# Substitutions in a minibinder against a chorismate mutase domain-containing protein

The target is a bacterial chorismate mutase domain-containing protein.

Target sequence: MTLVDIKEQLELVDQQIIKLLEERMHICAGQNLDADEEIEMLSLWLEEAAEKGLDDAKMEKIAKFVIAMCRGTSE

Starting binder sequence: NPPTLKELADEIKKNHPEYLKLSLEEKVEMLKNGEISMRDLIVIEALIIYDMSEEEIEEKREEYVSKNPSLEKFITHLMRAAKHVAKKLKAQ

In silico complex, binder last:
């Protein structure tokens, strides 16, 4: 696989990640999720990271940013 | 930069043995107020269940759920993550 091929594959993956973040934002729009709901979401992220062997410290940071990005206007 | 799972487990056992005796409710409050991270909580639970059988771990999950039914999904995710971490710690 060439460097050009890797960049093209990463671009496609990044576009899918951005699309999923947009979809998550639309789902959360106008909602005011409480702390219990947010810790439940965070626990799912870290359970999946552990199962898949992903870096759990980095995944917690990513999950917190995603959850915070999707909070409604009443935050 | 962040500690490994083993380093965090060792730190908790050495410097915060009281965390292993807290109720789930107390630990959730610490999580909500930022005293511990979710990763910290998972390691704490991994240490609690470290020597438990699968059956004993399920009994612990049921005990947590009985005291906090509204948190059932969170508790289920937490205990599954703790099992993965306990396995990793045993392999080291």
């Amino acid at each position: 696989m060439t460097l050009v091929d890797i960049k093209e594959q990463l671009e496609l993956v990044d576009q899918q990640i951005i699309k999923l973040l947009e979809e998550r934002m639309h789902i959360c729009a106008g909602q005011n999720l409480d702390a219990d709901e947010e810790i439940e979401m965070l626990s799912l992220w870290l359970e999946e990271a552990a199962e898949k062997g992903l870096d759990d410290a980095k995944m917690e940071k990513i999950a917190k940013f995603v959850i915070a990005m999707c909070r409604g206007t009443s935050e | 930069n962040p500690p490994t799972l083993k380093e965090l487990a060792d730190e908790i056992k050495k410097n915060h043995p009281e965390y292993l005796k807290l109720s789930l409710e107390e630990k959730v409050e610490m999580l909500k107020n930022g005293e511990i991270s979710m990763r910290d909580l998972i390691v704490i639970e991994a240490l609690i269940i470290y020597d438990m059988s699968e059956e004993e771990i399920e009994e612990k999950r049921e005990e947590y759920v009985s005291k906090n039914p509204s948190l059932e999904k969170f508790i289920t995710h937490l205990m599954r993550a703790a099992k993965h971490v306990a396995k990793k710690l045993k392999a080291q």

All structures and changes in binding described here are computed predictions, not measurements.

## 1. Met38Phe/Asp51Asn/His77Arg

In the starting binder, the first template, Met38 lies against the target's Ile39, Leu42, Ser43 and Leu46, and its backbone hydrogen-bonds to Glu60. Binder His77 touches the target's Ser43, Leu44 and Glu47, hydrogen-bonding to the last, while binder Asp51 has no steady contact. What happens when all three change?

Prediction: The mutant scores far below the template. It cannot be placed confidently on the target, so there are no new contacts to interpret, and no single substitution can be blamed.

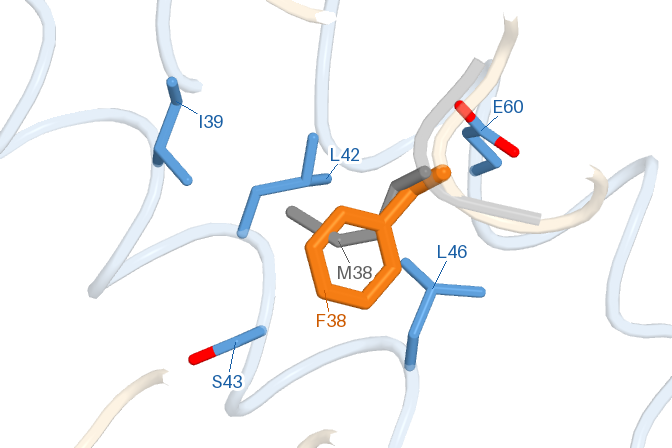
Binder Met38Phe with target Ile39, Leu42, Ser43, Leu46 and Glu60, showing the old side chain in gray, the new in orange and target residues in blue. Throughout, dashed lines are the polar contacts of just the one model drawn; the discussion ignores those that don't recur across predictions.

## 2. Ala81Tyr

The binder's Ala81 touches the target's Glu47. How does a large aromatic side chain fare here?

Prediction: It is predicted to be harmful. Tyr81 reaches the target's Leu46 and Ala50 and hydrogen-bonds to Asp56, but binder His84 loses contact with target Ala50 and Glu51. The ring probably crowds out this neighbour, one helical turn away.

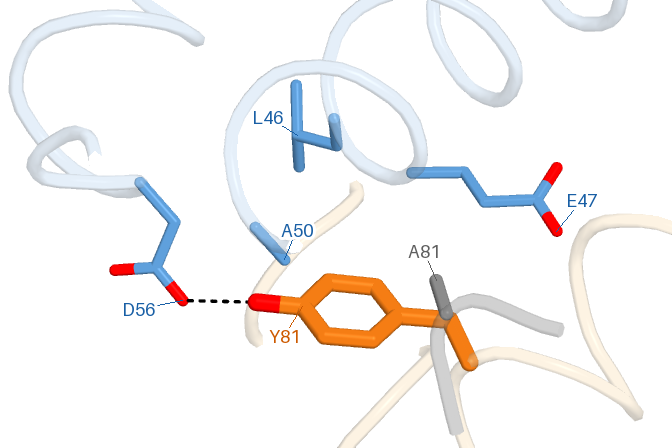
Binder Ala81Tyr with target Leu46, Glu47, Ala50 and Asp56.

## 3. His77Arg/Arg80Lys/His84Phe

Along one binder helix, His77 hydrogen-bonds to target Glu47, Arg80 forms a salt bridge with it, and His84 rests against target Ala50 and Glu51. What follows from replacing them together?

Prediction: The set is predicted to destabilize the complex. Lys80 pairs with both Glu47 and Glu51 of the target, and Phe84 keeps the histidine's contacts. Arg77 trades the hydrogen bond to target Glu47 for one to the backbone of Glu40, a possible cost that this mutant does not isolate.

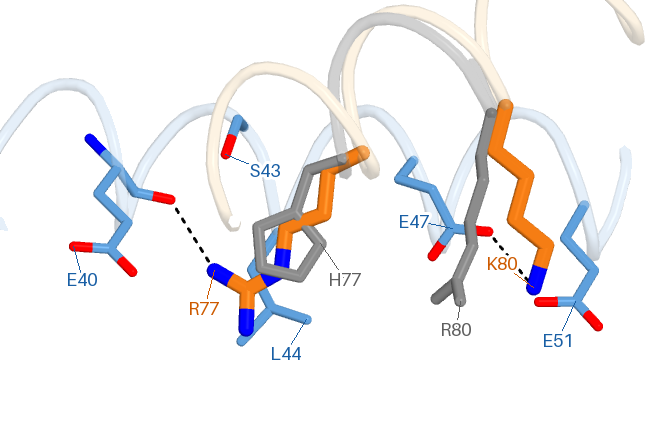
Binder His77Arg/Arg80Lys with target Glu40, Ser43, Leu44, Glu47 and Glu51.

## 4. His84Arg

Binder His84 lies against the target's Ala50 and Glu51. What does a positive charge do beside that glutamate?

Prediction: This mutant scores below the template. Arg84 touches target Ala50 but not Glu51, and binder Ala81 loses contact with target Glu47. No salt bridge forms, and a compact ring may fit better than a long, flexible chain.

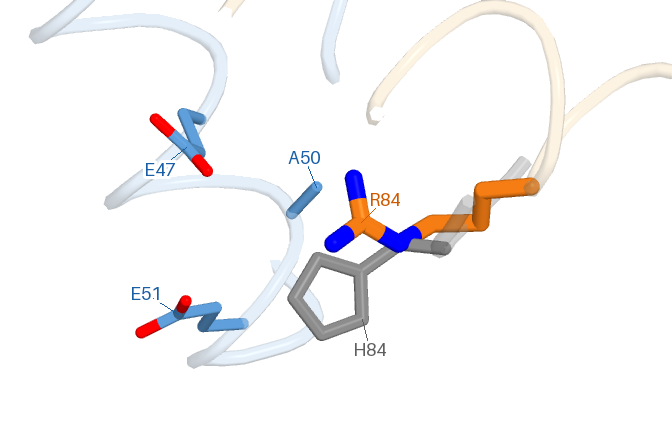
Binder His84Arg with target Glu47, Ala50 and Glu51.

## 5. His77Ile

Binder His77 touches the target's Ser43 and Leu44 as well as its hydrogen-bond partner, Glu47. How does a purely hydrophobic side chain compare?

Prediction: Isoleucine is predicted to be very harmful, and no reliable bound arrangement emerges. Its branched shape and lack of a side-chain hydrogen bond are plausible causes, though there are no contacts to confirm either.

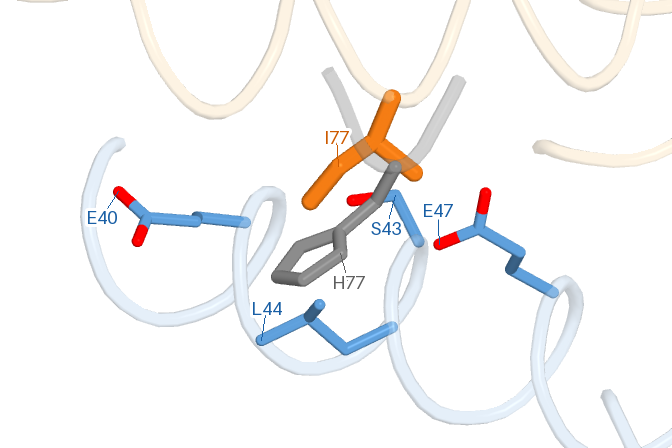
Binder His77Ile with target Glu40, Ser43, Leu44 and Glu47.

## 6. Leu71Lys

Leu71, in a binder loop, touches the target's Asp36. What is the effect of lysine there?

Prediction: The substitution is predicted to stabilize the complex, and this mutant becomes the template. Lys71 forms a salt bridge with target Asp36, and binder Lys32 gains a contact with target Ile39. A positive amine probably suits the carboxylate better than a hydrocarbon does.

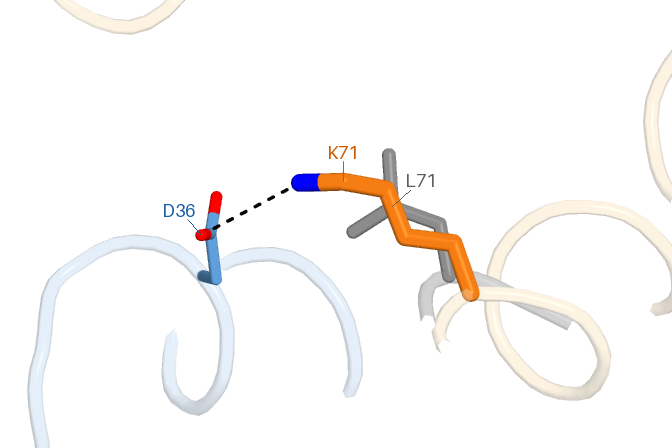
Binder Leu71Lys with target Asp36.

## 7. Pro2Asp/Arg61Tyr/Ser66Lys

Pro2, in the binder's N-terminal loop, touches target Ala57. Binder Arg61 and Ser66 have no steady contact with the target. How does this combination score?

Prediction: It scores above the template, and all three substitutions are carried forward with Lys71. Asp2 still touches target Ala57 and adds a salt bridge to target Lys61, despite lying near the target's like-charged Asp55. That bridge is the likeliest benefit, but the other two substitutions may contribute.

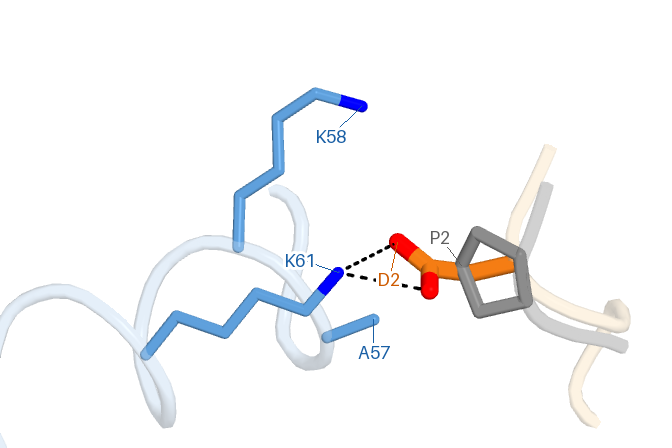
Binder Pro2Asp with target Ala57, Lys58 and Lys61.

## 8. Ala81Tyr

In the new template, binder Ala81 still touches target Glu47. What does tyrosine do in this background?

Prediction: It is predicted to destabilize the complex strongly. Tyr81 again meets the target's Leu46, Ala50 and Asp56, and binder His84 again loses both its contacts. Binder Asp2 gains a salt bridge to target Lys58, but crowding appears to outweigh it.

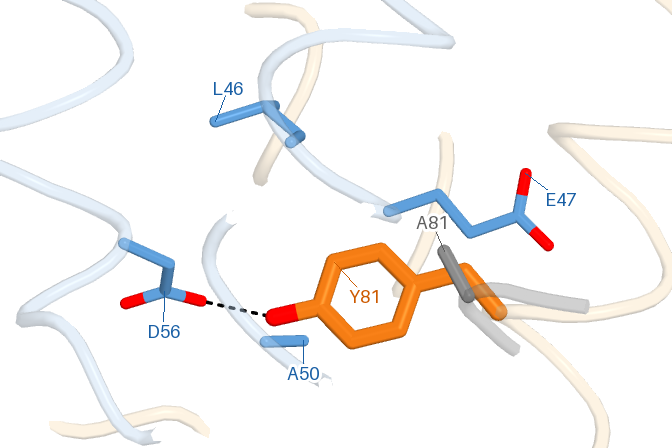
Binder Ala81Tyr with target Leu46, Glu47, Ala50 and Asp56.

## 9. Leu22Lys/Thr76Ser/Ala81Tyr

Binder Leu22 and Thr76 make no steady target contact. What if they change along with Ala81, the neighbour of target Glu47?

Prediction: The result scores far below the template. Lys22 and Ser76 stay out of the interface, while Tyr81 meets the same three target residues and binder Asp2 again pairs with target Lys58. Binder His84 loses its contacts as before, pointing to the tyrosine as the main problem.

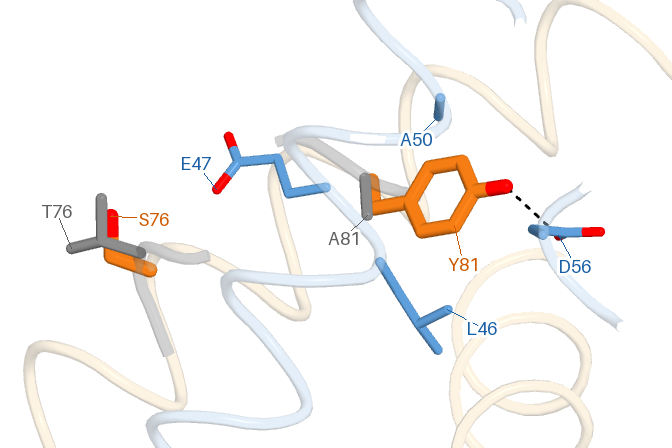
Binder Thr76Ser/Ala81Tyr with target Leu46, Glu47, Ala50 and Asp56.

## 10. Phe74Asn

Binder Phe74 covers the target's Ile39, Glu40 and Ser43. How does a smaller, polar residue fare on this mixed surface?

Prediction: Asparagine is predicted to be very harmful. It touches target Glu40 and hydrogen-bonds to Ser43, but both it and binder Met38 lose contact with target Ile39. One hydrogen bond apparently cannot repay the lost hydrophobic packing.

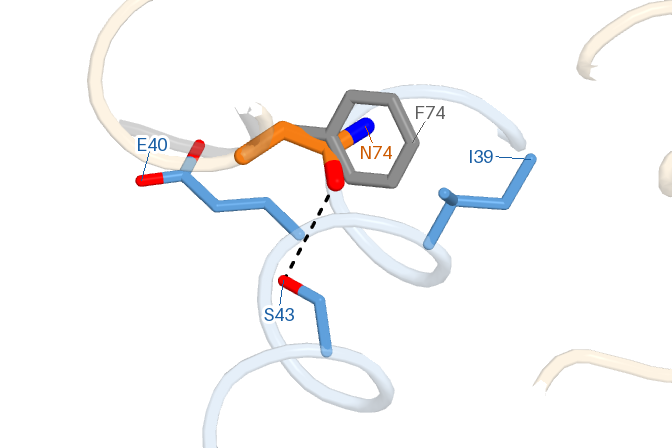
Binder Phe74Asn with target Ile39, Glu40 and Ser43.

## 11. Leu5Tyr/Ser37Thr/Arg39Val

Binder Arg39 forms a salt bridge with the target's Asp56, touches Ala57 and hydrogen-bonds through its backbone to Glu60. Binder Leu5 and Ser37 only graze target Asp56 and Glu60, respectively. What do these substitutions do together?

Prediction: They are predicted to destabilize the complex greatly. Tyr5 hydrogen-bonds to target Asp56, Thr37 remains marginal, and binder Asp2 gains a salt bridge to target Lys58. Val39 keeps the backbone bond but loses the salt bridge and the contact with target Ala57, a plausible cause that is not tested alone.

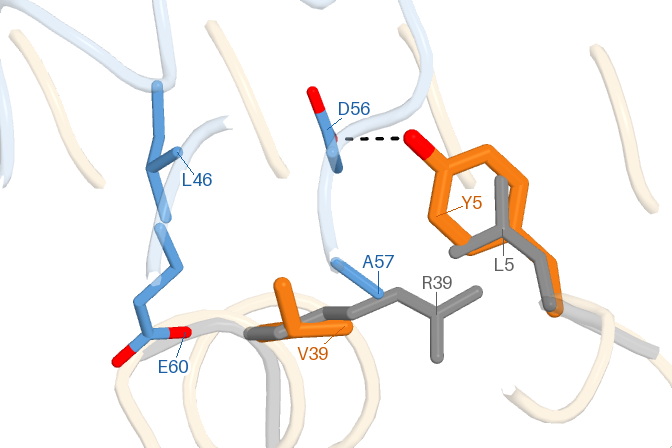
Binder Leu5Tyr/Arg39Val with target Leu46, Asp56, Ala57 and Glu60.

## 12. His77Arg

Binder His77 hydrogen-bonds to target Glu47, beside Ser43 and Leu44. How does arginine do as the only substitution?

Prediction: It scores below the template. Arg77 touches the same three residues, but its hydrogen bond goes to the backbone of target Glu40. Histidine's fit and its bond to Glu47 seem to matter more than added positive charge.

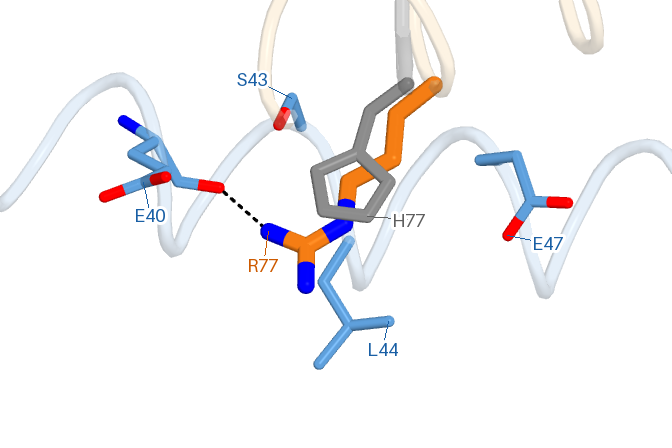
Binder His77Arg with target Glu40, Ser43, Leu44 and Glu47.

## 13. Arg80Lys

Binder Arg80 forms a salt bridge with target Glu47. Does the choice of basic residue matter?

Prediction: The exchange is predicted to be harmless but no improvement, so the template keeps arginine. Lys80 touches target Glu47 without the salt bridge, suggesting that this pairing adds little as long as a positive charge stays nearby.

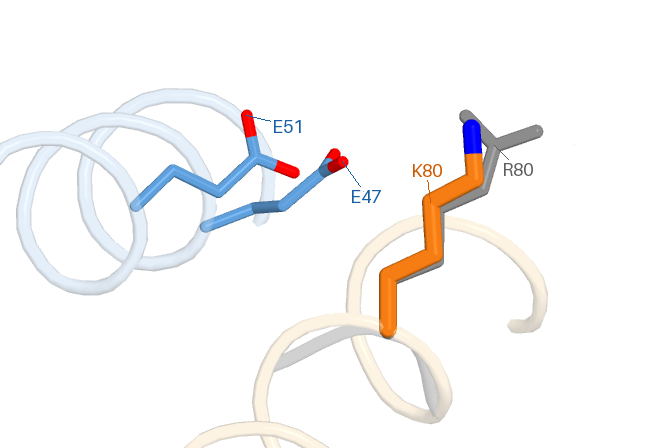
Binder Arg80Lys with target Glu47 and Glu51.

## 14. Glu54Asp

Glu54 sits in a binder helix with no steady target contact. What does shortening it do?

Prediction: The mutant scores about level with the template and is not kept. Asp54 also has no steady partner on the target and carries the same charge, which probably explains the result.

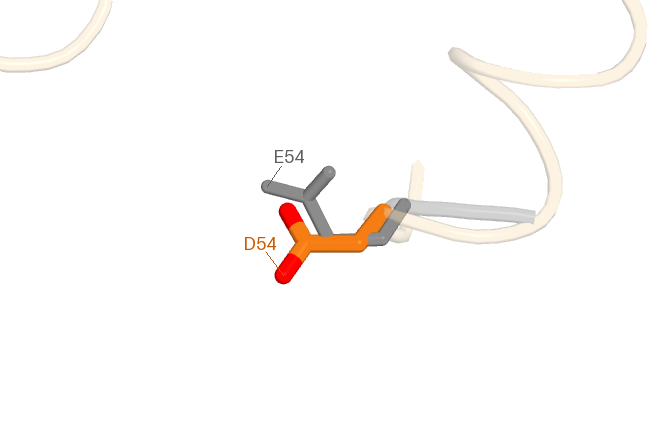
Binder Glu54Asp, with no target residue close enough to draw.

## 15. Glu45Gln

Binder Glu45 shares a helix with Met38 and Arg39 but has no steady target contact. What happens when its charge is removed?

Prediction: The effect is predicted to be neutral, and the template stays as it is. Gln45 makes no lasting contact either, so this charge appears unimportant to the interface.

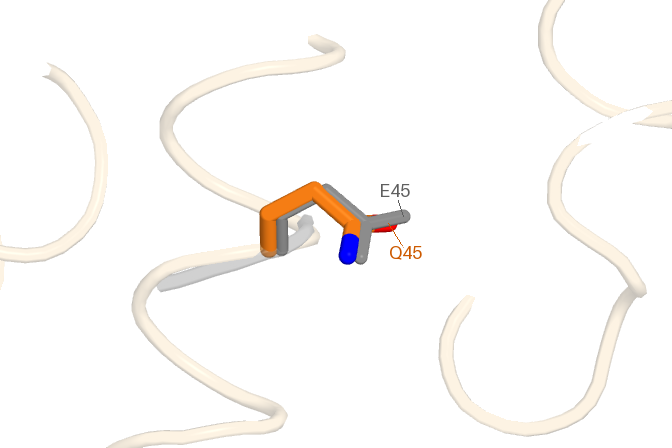
Binder Glu45Gln, with no target residue close enough to draw.

## 16. Asp2Ile/Ser37Gln/Lys73Arg

Binder Asp2 pairs with target Lys61 and touches Ala57. Binder Ser37 grazes target Glu60, and binder Lys73 rests on target Glu40. What is the net effect of changing them?

Prediction: The combination is predicted to be harmful. Gln37 gains a hydrogen bond to target Lys64, and Arg73 a salt bridge with target Glu40. Ile2 keeps only the contact with target Ala57. Its lost salt bridge may outweigh those gains, though the effects cannot be separated.

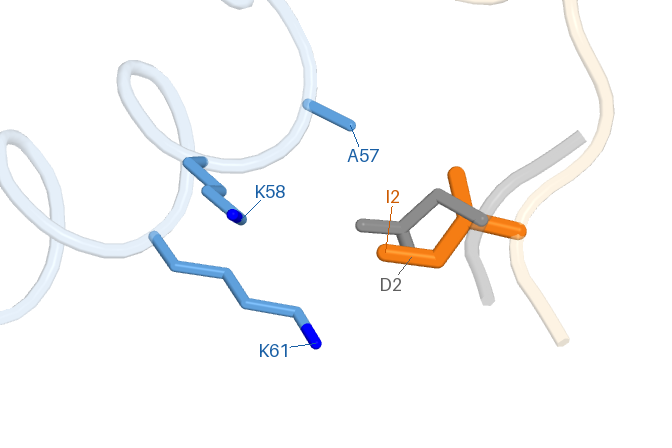
Binder Asp2Ile with target Ala57, Lys58 and Lys61.

## 17. Arg39Tyr/Glu62Lys/Lys71Leu

Binder Arg39 and Lys71 form salt bridges with target Asp56 and Asp36, respectively, while binder Glu62 has no steady contact. Where does this mutant land?

Prediction: It scores below the template. Tyr39 still touches target Asp56 and Ala57, Leu71 and Lys62 have no steady target partners, and binder Ser37 gains a hydrogen bond to target Glu60. Both salt bridges are gone, and mutant 6 suggests that restoring leucine accounts for some of the cost.

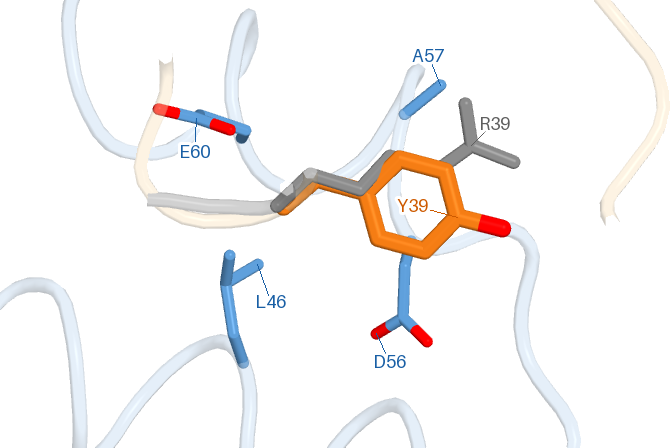
Binder Arg39Tyr with target Leu46, Asp56, Ala57 and Glu60.

## 18. Asp2Arg/Arg39His/His84Tyr

Binder Asp2 pairs with target Lys61, binder Arg39 pairs with target Asp56, and binder His84 touches target Ala50 and Glu51. How do these replacements fare?

Prediction: Together they are predicted to destabilize the complex. Arg2 puts a positive charge near target Lys61, His39 touches target Asp56 without a salt bridge, and Tyr84 preserves the histidine's contacts. Poorer charge matching is a likely explanation, although no substitution is isolated.

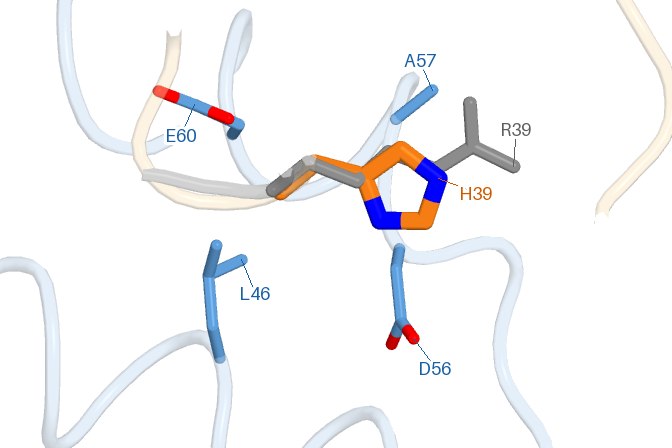
Binder Arg39His with target Leu46, Asp56, Ala57 and Glu60.

## 19. Leu5Tyr/Phe74Ser/Arg80His

Binder Leu5 brushes target Asp56, binder Phe74 covers target Ile39, Glu40 and Ser43, and binder Arg80 pairs with target Glu47. What results from this set?

Prediction: The mutant scores far below the template. Tyr5 lies against target Asp56 and His80 hydrogen-bonds to target Glu47, but Ser74 reaches only target Glu40. Binder Arg39 now touches target Glu60 but loses its backbone bond to it. In light of mutant 10, removing the phenyl ring is probably a major cost.

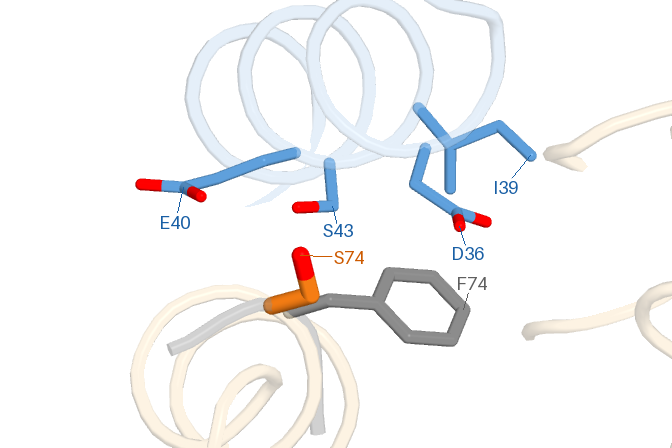
Binder Phe74Ser with target Asp36, Ile39, Glu40 and Ser43.

## What the predictions favor

The best design is mutant 7, which carries Pro2Asp/Arg61Tyr/Ser66Lys/Leu71Lys. It scores far above the starting binder, and its interface is predicted with confidence.

Final binder sequence: NDPTLKELADEIKKNHPEYLKLSLEEKVEMLKNGEISMRDLIVIEALIIYDMSEEEIEEKYEEYVKKNPSKEKFITHLMRAAKHVAKKLKAQ

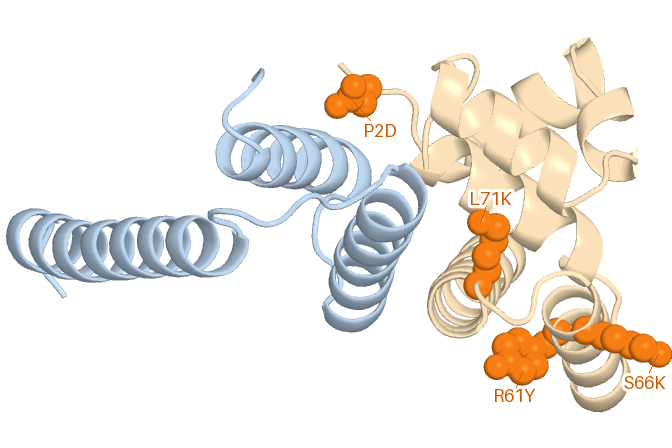
The final complex, with the target in pale blue, the binder in pale orange and side chains that differ from the start as orange spheres.

The predictions favor a hydrophobic centre in which binder Leu31, Met38, Ile42 and Phe74 cover the target's Ile39, Leu42 and Leu46. Of these, only Phe74 is tested alone, and its large nonpolar ring is strongly preferred to a small polar side chain. Further along its helix, the favored residues are histidine at 77, bonded to target Glu47, and a small alanine at 81 that leaves room for a ring at 84. Binder position 80 accepts arginine or lysine.

Around that centre, the predictions favor complementary charges: binder Lys32 and Lys71 against target Asp36, binder Arg39 against target Asp56, and binder Asp2 against target Lys61. Only Lys71 is supported by a single substitution; Lys32 is never varied, and the others change only in combinations.

They disfavor tyrosine at binder position 81, small polar residues at 74, isoleucine or arginine at 77, and arginine at 84. New hydrogen bonds do not appear to pay when they come at the expense of existing packing.